# Side-chain chemistry at a nanobody interface with an NTF2 family protein

A site that mixes nonpolar and charged side chains poses a chemical problem: covering the nonpolar surface is favorable, but stripping water from the neighboring charges is costly. The target here, a nuclear transport factor 2 (NTF2) family protein from Gammaproteobacteria, presents such a site to a nanobody.

Target sequence: MYRIFLTLLLQFVVSINSQASTEVEVFEPIDKLFAAISNVKHQDMRATVTESFVLLEDGEVWTIEDLISVVSPSEYARTNFFSIINIETMNDIALVNYWNKANFDNKKSSEDVIWLESAVIKKVNGMWLILQMHSTRLEPNAVSENVVFTQQKI

Starting nanobody: QVQLVETGGGLVQAGGSLRLSCAASGNIKIKFAMGWYRQAPGKQRELVAAISDDGITDYADSVQGRFTISRDNAKNAVYLQMNSLTPEDTAVYFCNARREGTPLAVYVATYWGQGTQVTVSS

A model of the two together, with the target as the first chain:
């Protein structure tokens, strides 16, 4: 009885730690992309994605260079917040579903924009990079009240 | 990045004509409304003419009937034909491209050319 219970407890602890470490690694390129957008660091944006990266939003298909072309200095400070729904990893592919909130602040006004997003992350030469992102922009009142946003650490 | 380059400015006599061209370069898959603004010395920049991505035009009252905006989507270019020019049309003319709402919330994508001088002598 005790030996069986201890073995199951050790397997559970190892599984939790492995999943948490993998989730941090898999989400890192998403976190870095949005930090690079906020800081207007175009090369850092390129470094988060694969060569074949596509962004799907509102019936459009964008490359990383399409996205870079509209990321420029602004009077607003942008800060992102995330809420992970789930992550599934299969070999070198991970599927990430999450809520994304951007706050835009210029000390006179503040506004939030929210998306429901999915991303495919691929491990390339030992690094997790974003292969694909699909974003759906939400009306402010469409967000479930159970969603808890965590500010990204830049 | 999208870059806009104006050509066709210069010196012209009153009653004459000029054609301004603006070529867009870089990643131009993005659908923009395009237009021309002008700024005379000591004045605010003002809209002259605009054209939507599907060809709907709008003109300032001061140029209606004299100026014609057009676009060539295959060449990624916008043109302003300016006829019956007067000294009051003297200004720096700027090409503009604008889109509200981009993926991941760049609220307004706005690009400006460097401007081209138009001088109309009496």
């Amino acid at each position: 009885m005790y030996r069986i219970f201890l073995t199951l407890l050790l397997q559970f602890v190892v599984s939790i730690n492995s999943q948490a470490s993998t989730e941090v690694e898999v989400f890192e390129p998403i976190d870095k992309l949005f930090a690079a957008i906020s800081n207007v660091k175009h090369q850092d944006m390129r470094a988060t994605v694969t060569e074949s990266f596509v962004l799907l939003e509102d019936g459009e298909v964008w490359t990383i260079e399409d996205l870079i072309s509209v990321v420029s200095p602004s009077e607003y400070a942008r800060t992102n917040f995330f809420s992970i729904i789930n992550i599934e990893t299969m070999n070198d592919i991970a599927l990430v579903n999450y809520w994304n909130k951007a706050n835009f602040d210029n000390k006179k006004s503040s506004e939030d924009v929210i998306w429901l997003e999915s991303a495919v992350i691929k491990k390339v030469n030992g690094m997790w990079l974003i292969l694909q992102m699909h974003s759906t922009r939400l009306e402010p009142n469409a967000v479930s009240e159970n969603v808890v946003f965590t500010q990204q650490k830049i | 990045q999208v870059q806009l380059v104006e050509t066709g400015g210069g010196l012209v006599q009153a009653g004459g004509s000029l054609r301004l061209s603006c070529a867009a370069s870089g990643n131009i898959k993005i659908k923009f409304a395009m237009g021309w603004y002008r700024q005379a010395p000591g004045k605010q920049r003002e809209l002259v003419a605009a054209i939507s991505d599907d060809g709907i035009t709008d003109y300032a009252d001061s140029v209606q009937g004299r100026f014609t905006i057009s676009r060539d989507n295959a060449k990624n270019a916008v043109y302003l034909q300016m006829n019956s020019l007067t000294p009051e049309d003297t200004a720096v003319y700027f090409c503009n491209a604008r889109r509200e709402g981009t993926p991941l919330a760049v609220y307004v994508a706005t690009y400006w050319g460097q401007g081209t001088q138009v001088t109309v002598s009496s």

Numbering is sequential along each chain, without an antibody scheme. All structures and binding outcomes below come from computation rather than measurement.

## Round 1: L104N

Binder L104, in the CDR3 loop, rests against target F34, L55, L67 and M133, and its backbone hydrogen-bonds to target E57 and R78. With L104N, the design is predicted to underperform the running best, here the starting nanobody. No reliable binding geometry emerges, but a polar amide probably suits these nonpolar neighbors poorly.

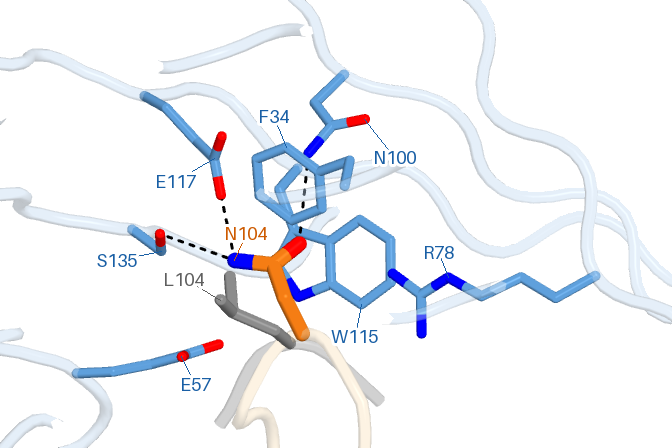
L104N, with the old side chain gray, the new one orange, and target residues including F34, E57 and R78 blue. Throughout, dashed lines are the polar contacts of just the one model drawn; a bond that most other predictions lack is treated as absent in the text.

## Round 2: L104Y

L104Y offers the same pocket an aromatic ring. Carrying it, the binder is expected to bind worse than the running best. Its placement is again uncertain, and tyrosine may be too bulky and rigid for the space.

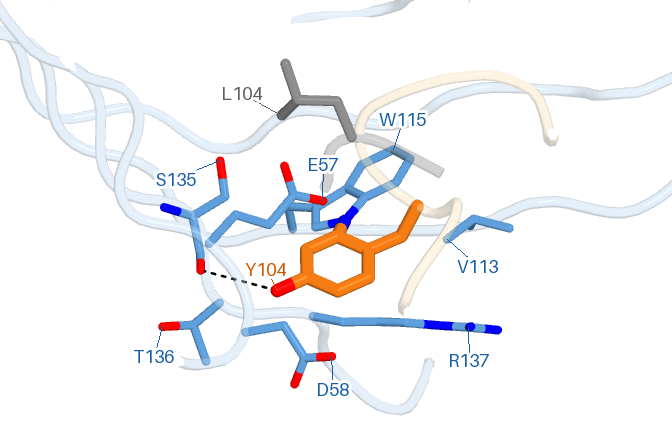
L104Y with target residues including E57, V113, W115 and R137.

## Round 3: P103H

Binder P103 lies against target L55, E57 and W62. When P103H is introduced, predicted binding is weakened. Without a dependable pose, one can only suggest that histidine fits less well than compact proline.

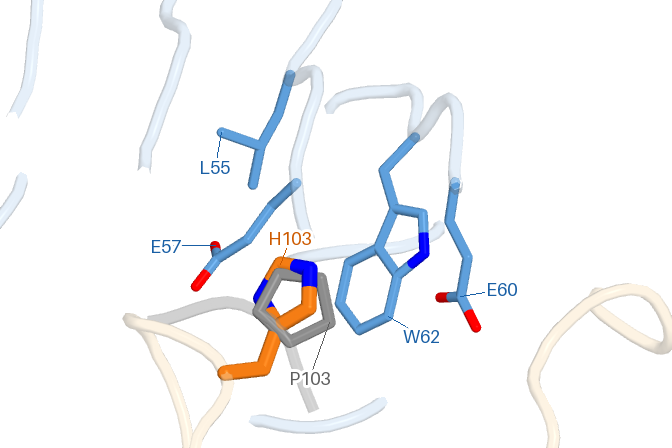
P103H with target L55, E57, E60 and W62.

## Round 4: A109L

Binder A109 touches V70 on a target helix. Upon A109L, the complex is predicted to form more readily, and this design becomes the running best. Leucine keeps the V70 contact and plausibly covers more nonpolar surface. In CDR1, binder N27 gains a hydrogen bond to target S69, and binder K29 settles against target D66.

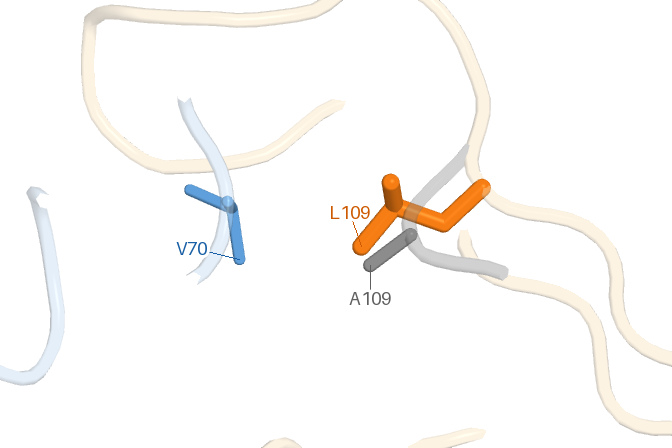
A109L with target V70.

## Round 5: K29R, G101A and Y107R

Binder K29 forms a salt bridge with target D66, G101 grazes target R137, and Y107 contacts target E111 and V113. I would call K29R, G101A and Y107R together neutral for predicted binding, and they are not kept. R29 retains the bridge and hydrogen-bonds to the target V61 backbone, while A101 remains peripheral. R107 pairs with target E111 and lies against target Y76 and F104. The new polar contacts may only repay the cost of displacing water.

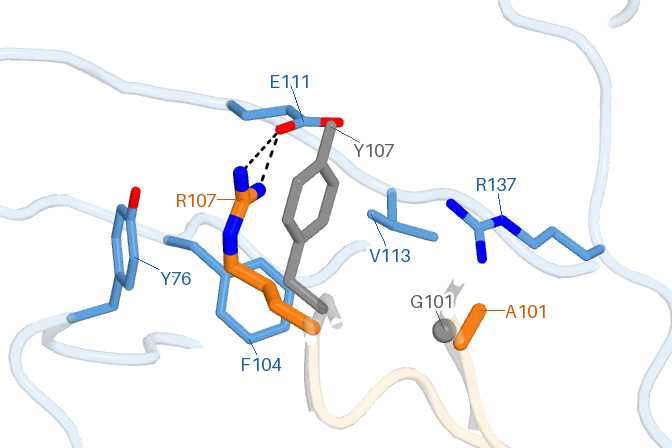
Y107R and G101A with target Y76, F104, E111, V113 and R137.

## Round 6: L104M

L104M places a flexible thioether where leucine meets target F34, L55, L67 and M133. The variant matches the running best in predicted binding, so leucine stays. Methionine keeps these contacts except L67, and appears to be an adequate nonpolar replacement. Elsewhere, binder K31 gains a backbone hydrogen bond to target E60, and Y107 reaches target Y76.

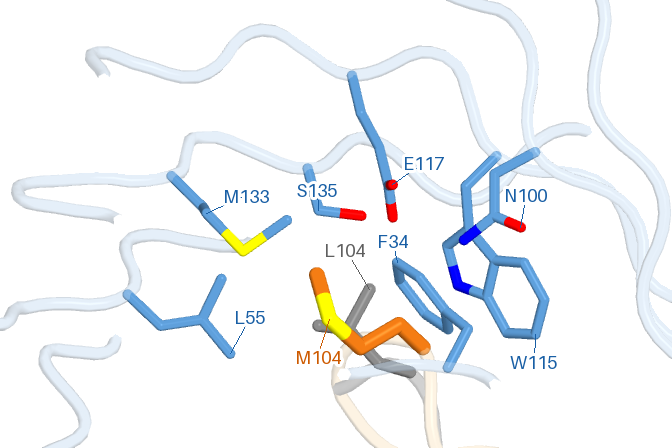
L104M with target residues including F34, L55 and M133.

## Round 7: I30Y, L104K and Y107H

Binder I30 leans on target W62, L104 fills the pocket, and Y107 meets target E111 and V113. Carrying I30Y, L104K and Y107H, the binder is expected to bind worse than the running best. Y30 still touches W62, and H107 hydrogen-bonds to E111. K104 forms salt bridges with target E57 and E117 and a hydrogen bond with S135, while binder P103 loses target L55. Burying lysine's charge may cost more than its partners return, although no substitution is isolated here.

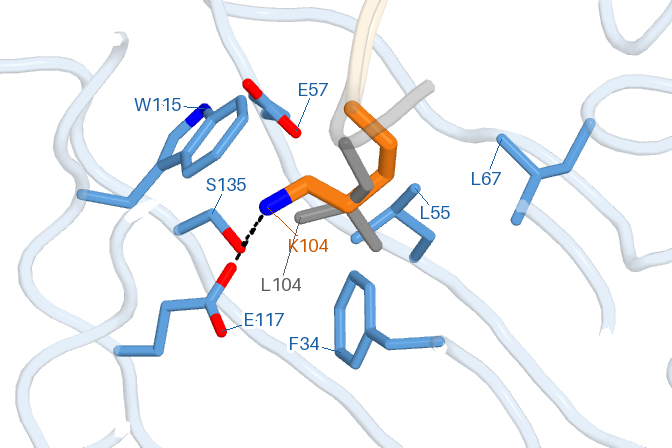
L104K with target residues including F34, E57, E117 and S135.

## Round 8: T102P, P103T and L104M

Binder T102 contacts target W62 and V70, P103 contacts target L55, E57 and W62, and L104 occupies the pocket. When T102P, P103T and L104M are introduced, predicted binding is improved, and all three are carried forward.

P102 lies against target V113 and R137, with a backbone hydrogen bond to R137, whereas T103 only skims the surface. M104 touches target F34, L55, E57, L67, W115 and S135. Binder R99 adds a salt bridge to target D58, and the K31 and Y107 contacts of round 6 return. Because L104M alone is neutral, the gain probably involves moving the proline, which may reshape the loop around methionine.

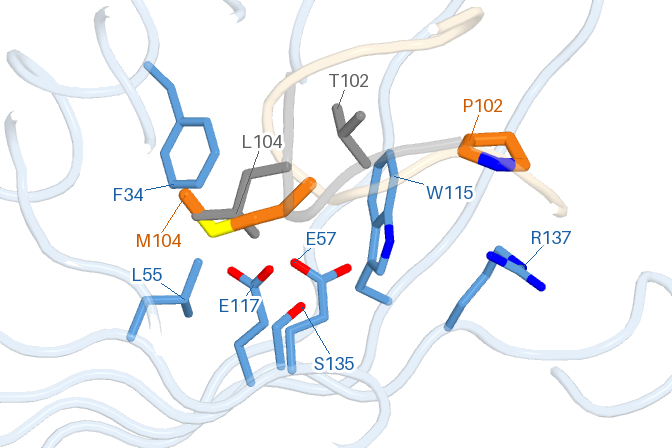
L104M and T102P with target residues including F34, L55, W115 and R137.

## Round 9: I30V, G101L and P102N

Binder I30 touches target W62, G101 brushes target R137, and P102 engages target V113 and R137. Upon I30V, G101L and P102N, the complex is predicted to form far less readily. No trustworthy pose results. Replacing both glycine and proline may disrupt the loop's turn, though the shorter side chain at position 30 could contribute.

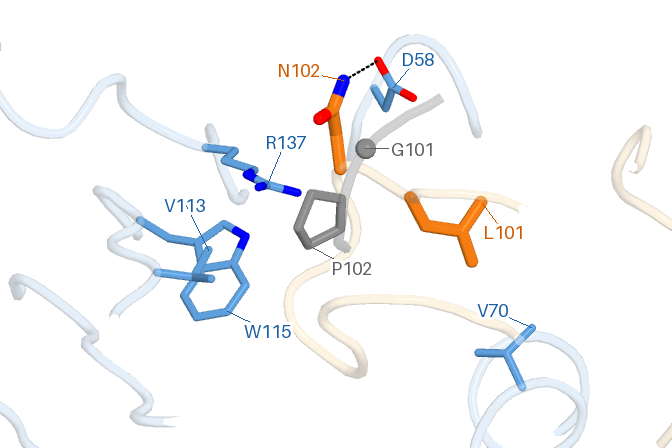
P102N and G101L with target residues including V113, W115 and R137.

## Round 10: E100R, P102K and T103I

Binder P102 sits against target V113 and R137, while E100 grazes R137 and T103 skims target E57, W62 and W115. I would call E100R, P102K and T103I together a heavy loss for predicted binding. The variant cannot be placed with confidence. Losing proline and bringing positive charges near R137 are both possible causes.

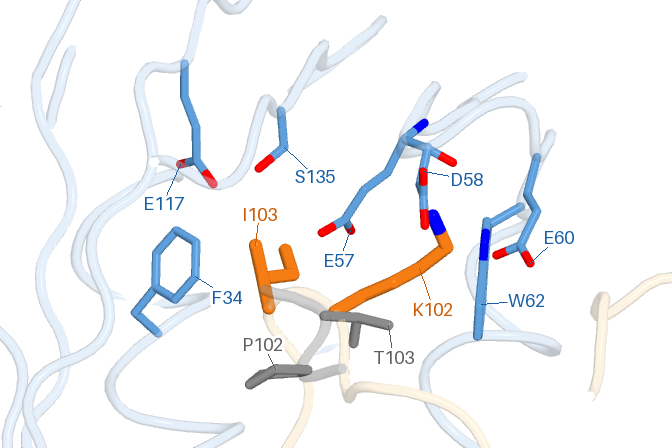
T103I and P102K, laid onto the earlier design's pose, with target residues including E57, D58, E60 and W62.

## Round 11: V108G

Binder V108 has no persistent target contact. With V108G, the design is predicted to fall far below the running best. Glycine also lacks a stable contact, and binder N27 gains packing against target S69, so the contacts do not explain the loss. Valine may help hold CDR3 in shape.

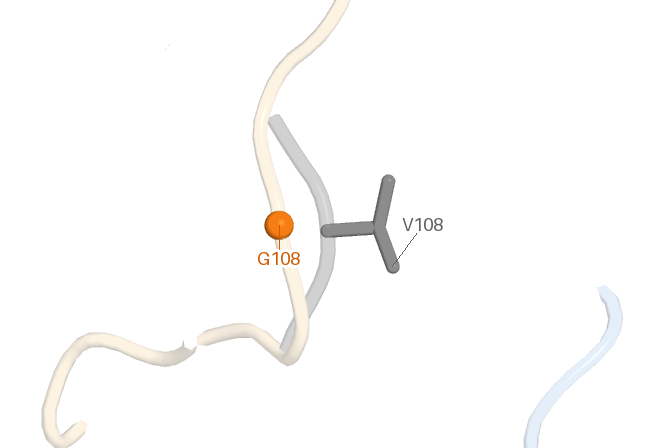
V108G, with no target residue close enough to be drawn.

## Round 12: M104Y

Binder M104 sits among target F34, L55, L67 and W115, with backbone hydrogen bonds to target E57 and R78. Carrying M104Y, the binder is expected to bind far worse than the running best. Tyrosine retains only packing against E57, and binder V106 loses target V70. As in round 2, the pocket seems unable to accommodate the ring.

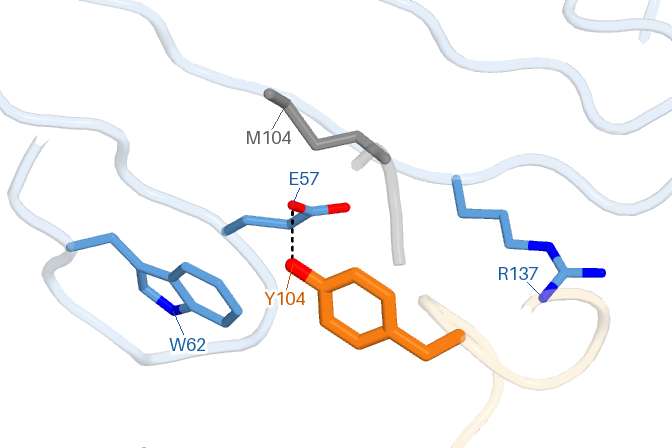
M104Y, with the old binder laid onto the new pose, and target E57, W62 and R137.

## Round 13: R99L

Binder R99 forms salt bridges with target D58 and E60. When R99L is introduced, predicted binding is improved, giving a new running best. Leucine makes no lasting target contact, but binder K29 now lies against target E60 and W62 and hydrogen-bonds to the V61 backbone. Binder K31 loses its bond to E60, and M104 loses target E57 and W115. The arginine's bridges may have been worth little, and its removal may let CDR1 settle more favorably.

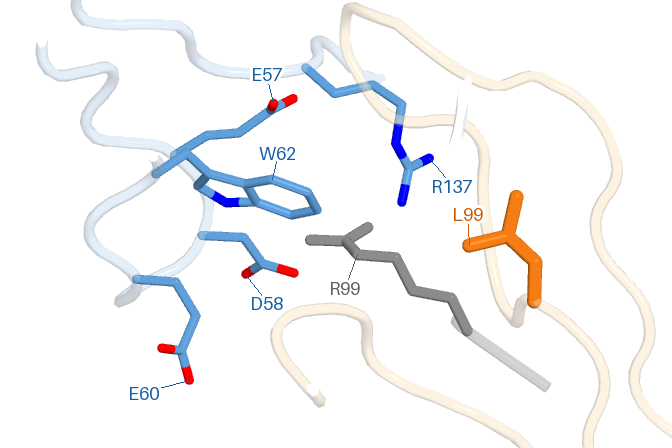
R99L with target E57, D58, E60, W62 and R137.

## Round 14: A33T, V106A and T110E

Binder V106 rests on target V70, while A33 and T110 make no consistent contact. Upon A33T, V106A and T110E, the complex is predicted to form far less readily. The pose shifts, and A106 exchanges V70 packing for a backbone hydrogen bond to target R78. Binder A105 reaches target I37, among other gains, but K29, P102 and M104 lose target E60, V113 and S135, respectively. Shortening V106 may remove a brace, although T33 and E110, still without stable contacts, could act indirectly.

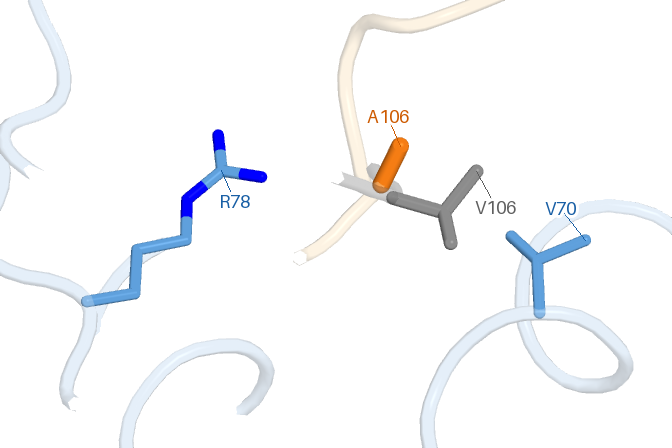
V106A with target V70 and R78.

## Round 15: V108G

In the running best, binder V108 now contacts target Y76. I would call V108G a loss for predicted binding in this background too. Glycine scarcely reaches Y76, binder L109 loses target V70, and M104 trades target L67 and E117 for E57. These dispersed changes are consistent with a loosened loop.

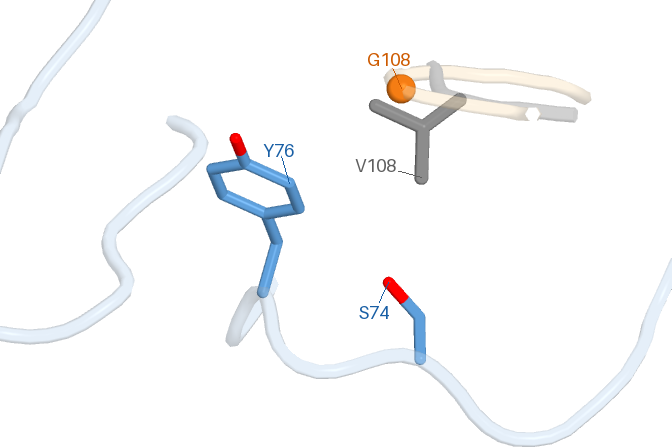
V108G with target S74 and Y76.

## What the target asks of a binder

The overall best is the round 13 design, carrying R99L, T102P, P103T, L104M and A109L. It is predicted to bind far better than the start, with moderate confidence in its modelled interface.

Final sequence: QVQLVETGGGLVQAGGSLRLSCAASGNIKIKFAMGWYRQAPGKQRELVAAISDDGITDYADSVQGRFTISRDNAKNAVYLQMNSLTPEDTAVYFCNARLEGPTMAVYVLTYWGQGTQVTVSS

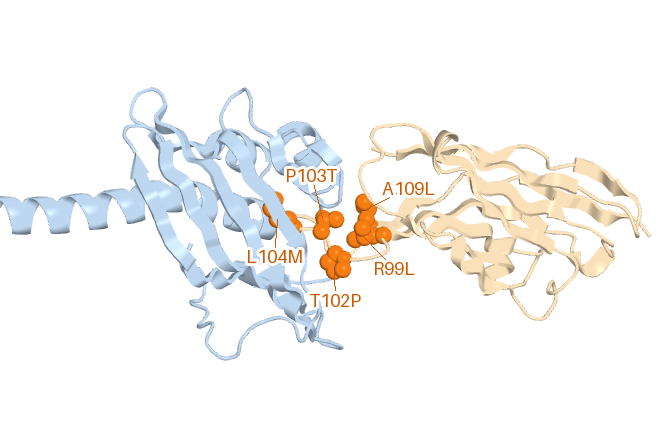
The final complex, with the target pale blue, the binder pale orange, and side chains that differ from the start as orange spheres.

The predictions favor a nonpolar, nonaromatic anchor at binder position 104, methionine or leucine, set against target F34, L55 and L67 with its backbone bonded to target E57 and R78. They favor binder P102, introduced alongside T103, against target V113 and R137. Aliphatic binder residues at 106 and 109 cover target V70, V108 meets target Y76, and Y107 spans target Y76, F104, E111 and V113. In CDR1, nonpolar I30 rests on target W62, while K29 and K31 pair with target D66 and D58.

The predictions disfavor asparagine or tyrosine at binder position 104, histidine at 103 and glycine at 108. Combined substitutions also caution, less directly, against burying lysine at 104, replacing P102 or shortening V106. At position 99, leucine is preferred to a salt-bridging arginine, which suggests that nonpolar fit and loop shape matter more at this site than additional charge pairs.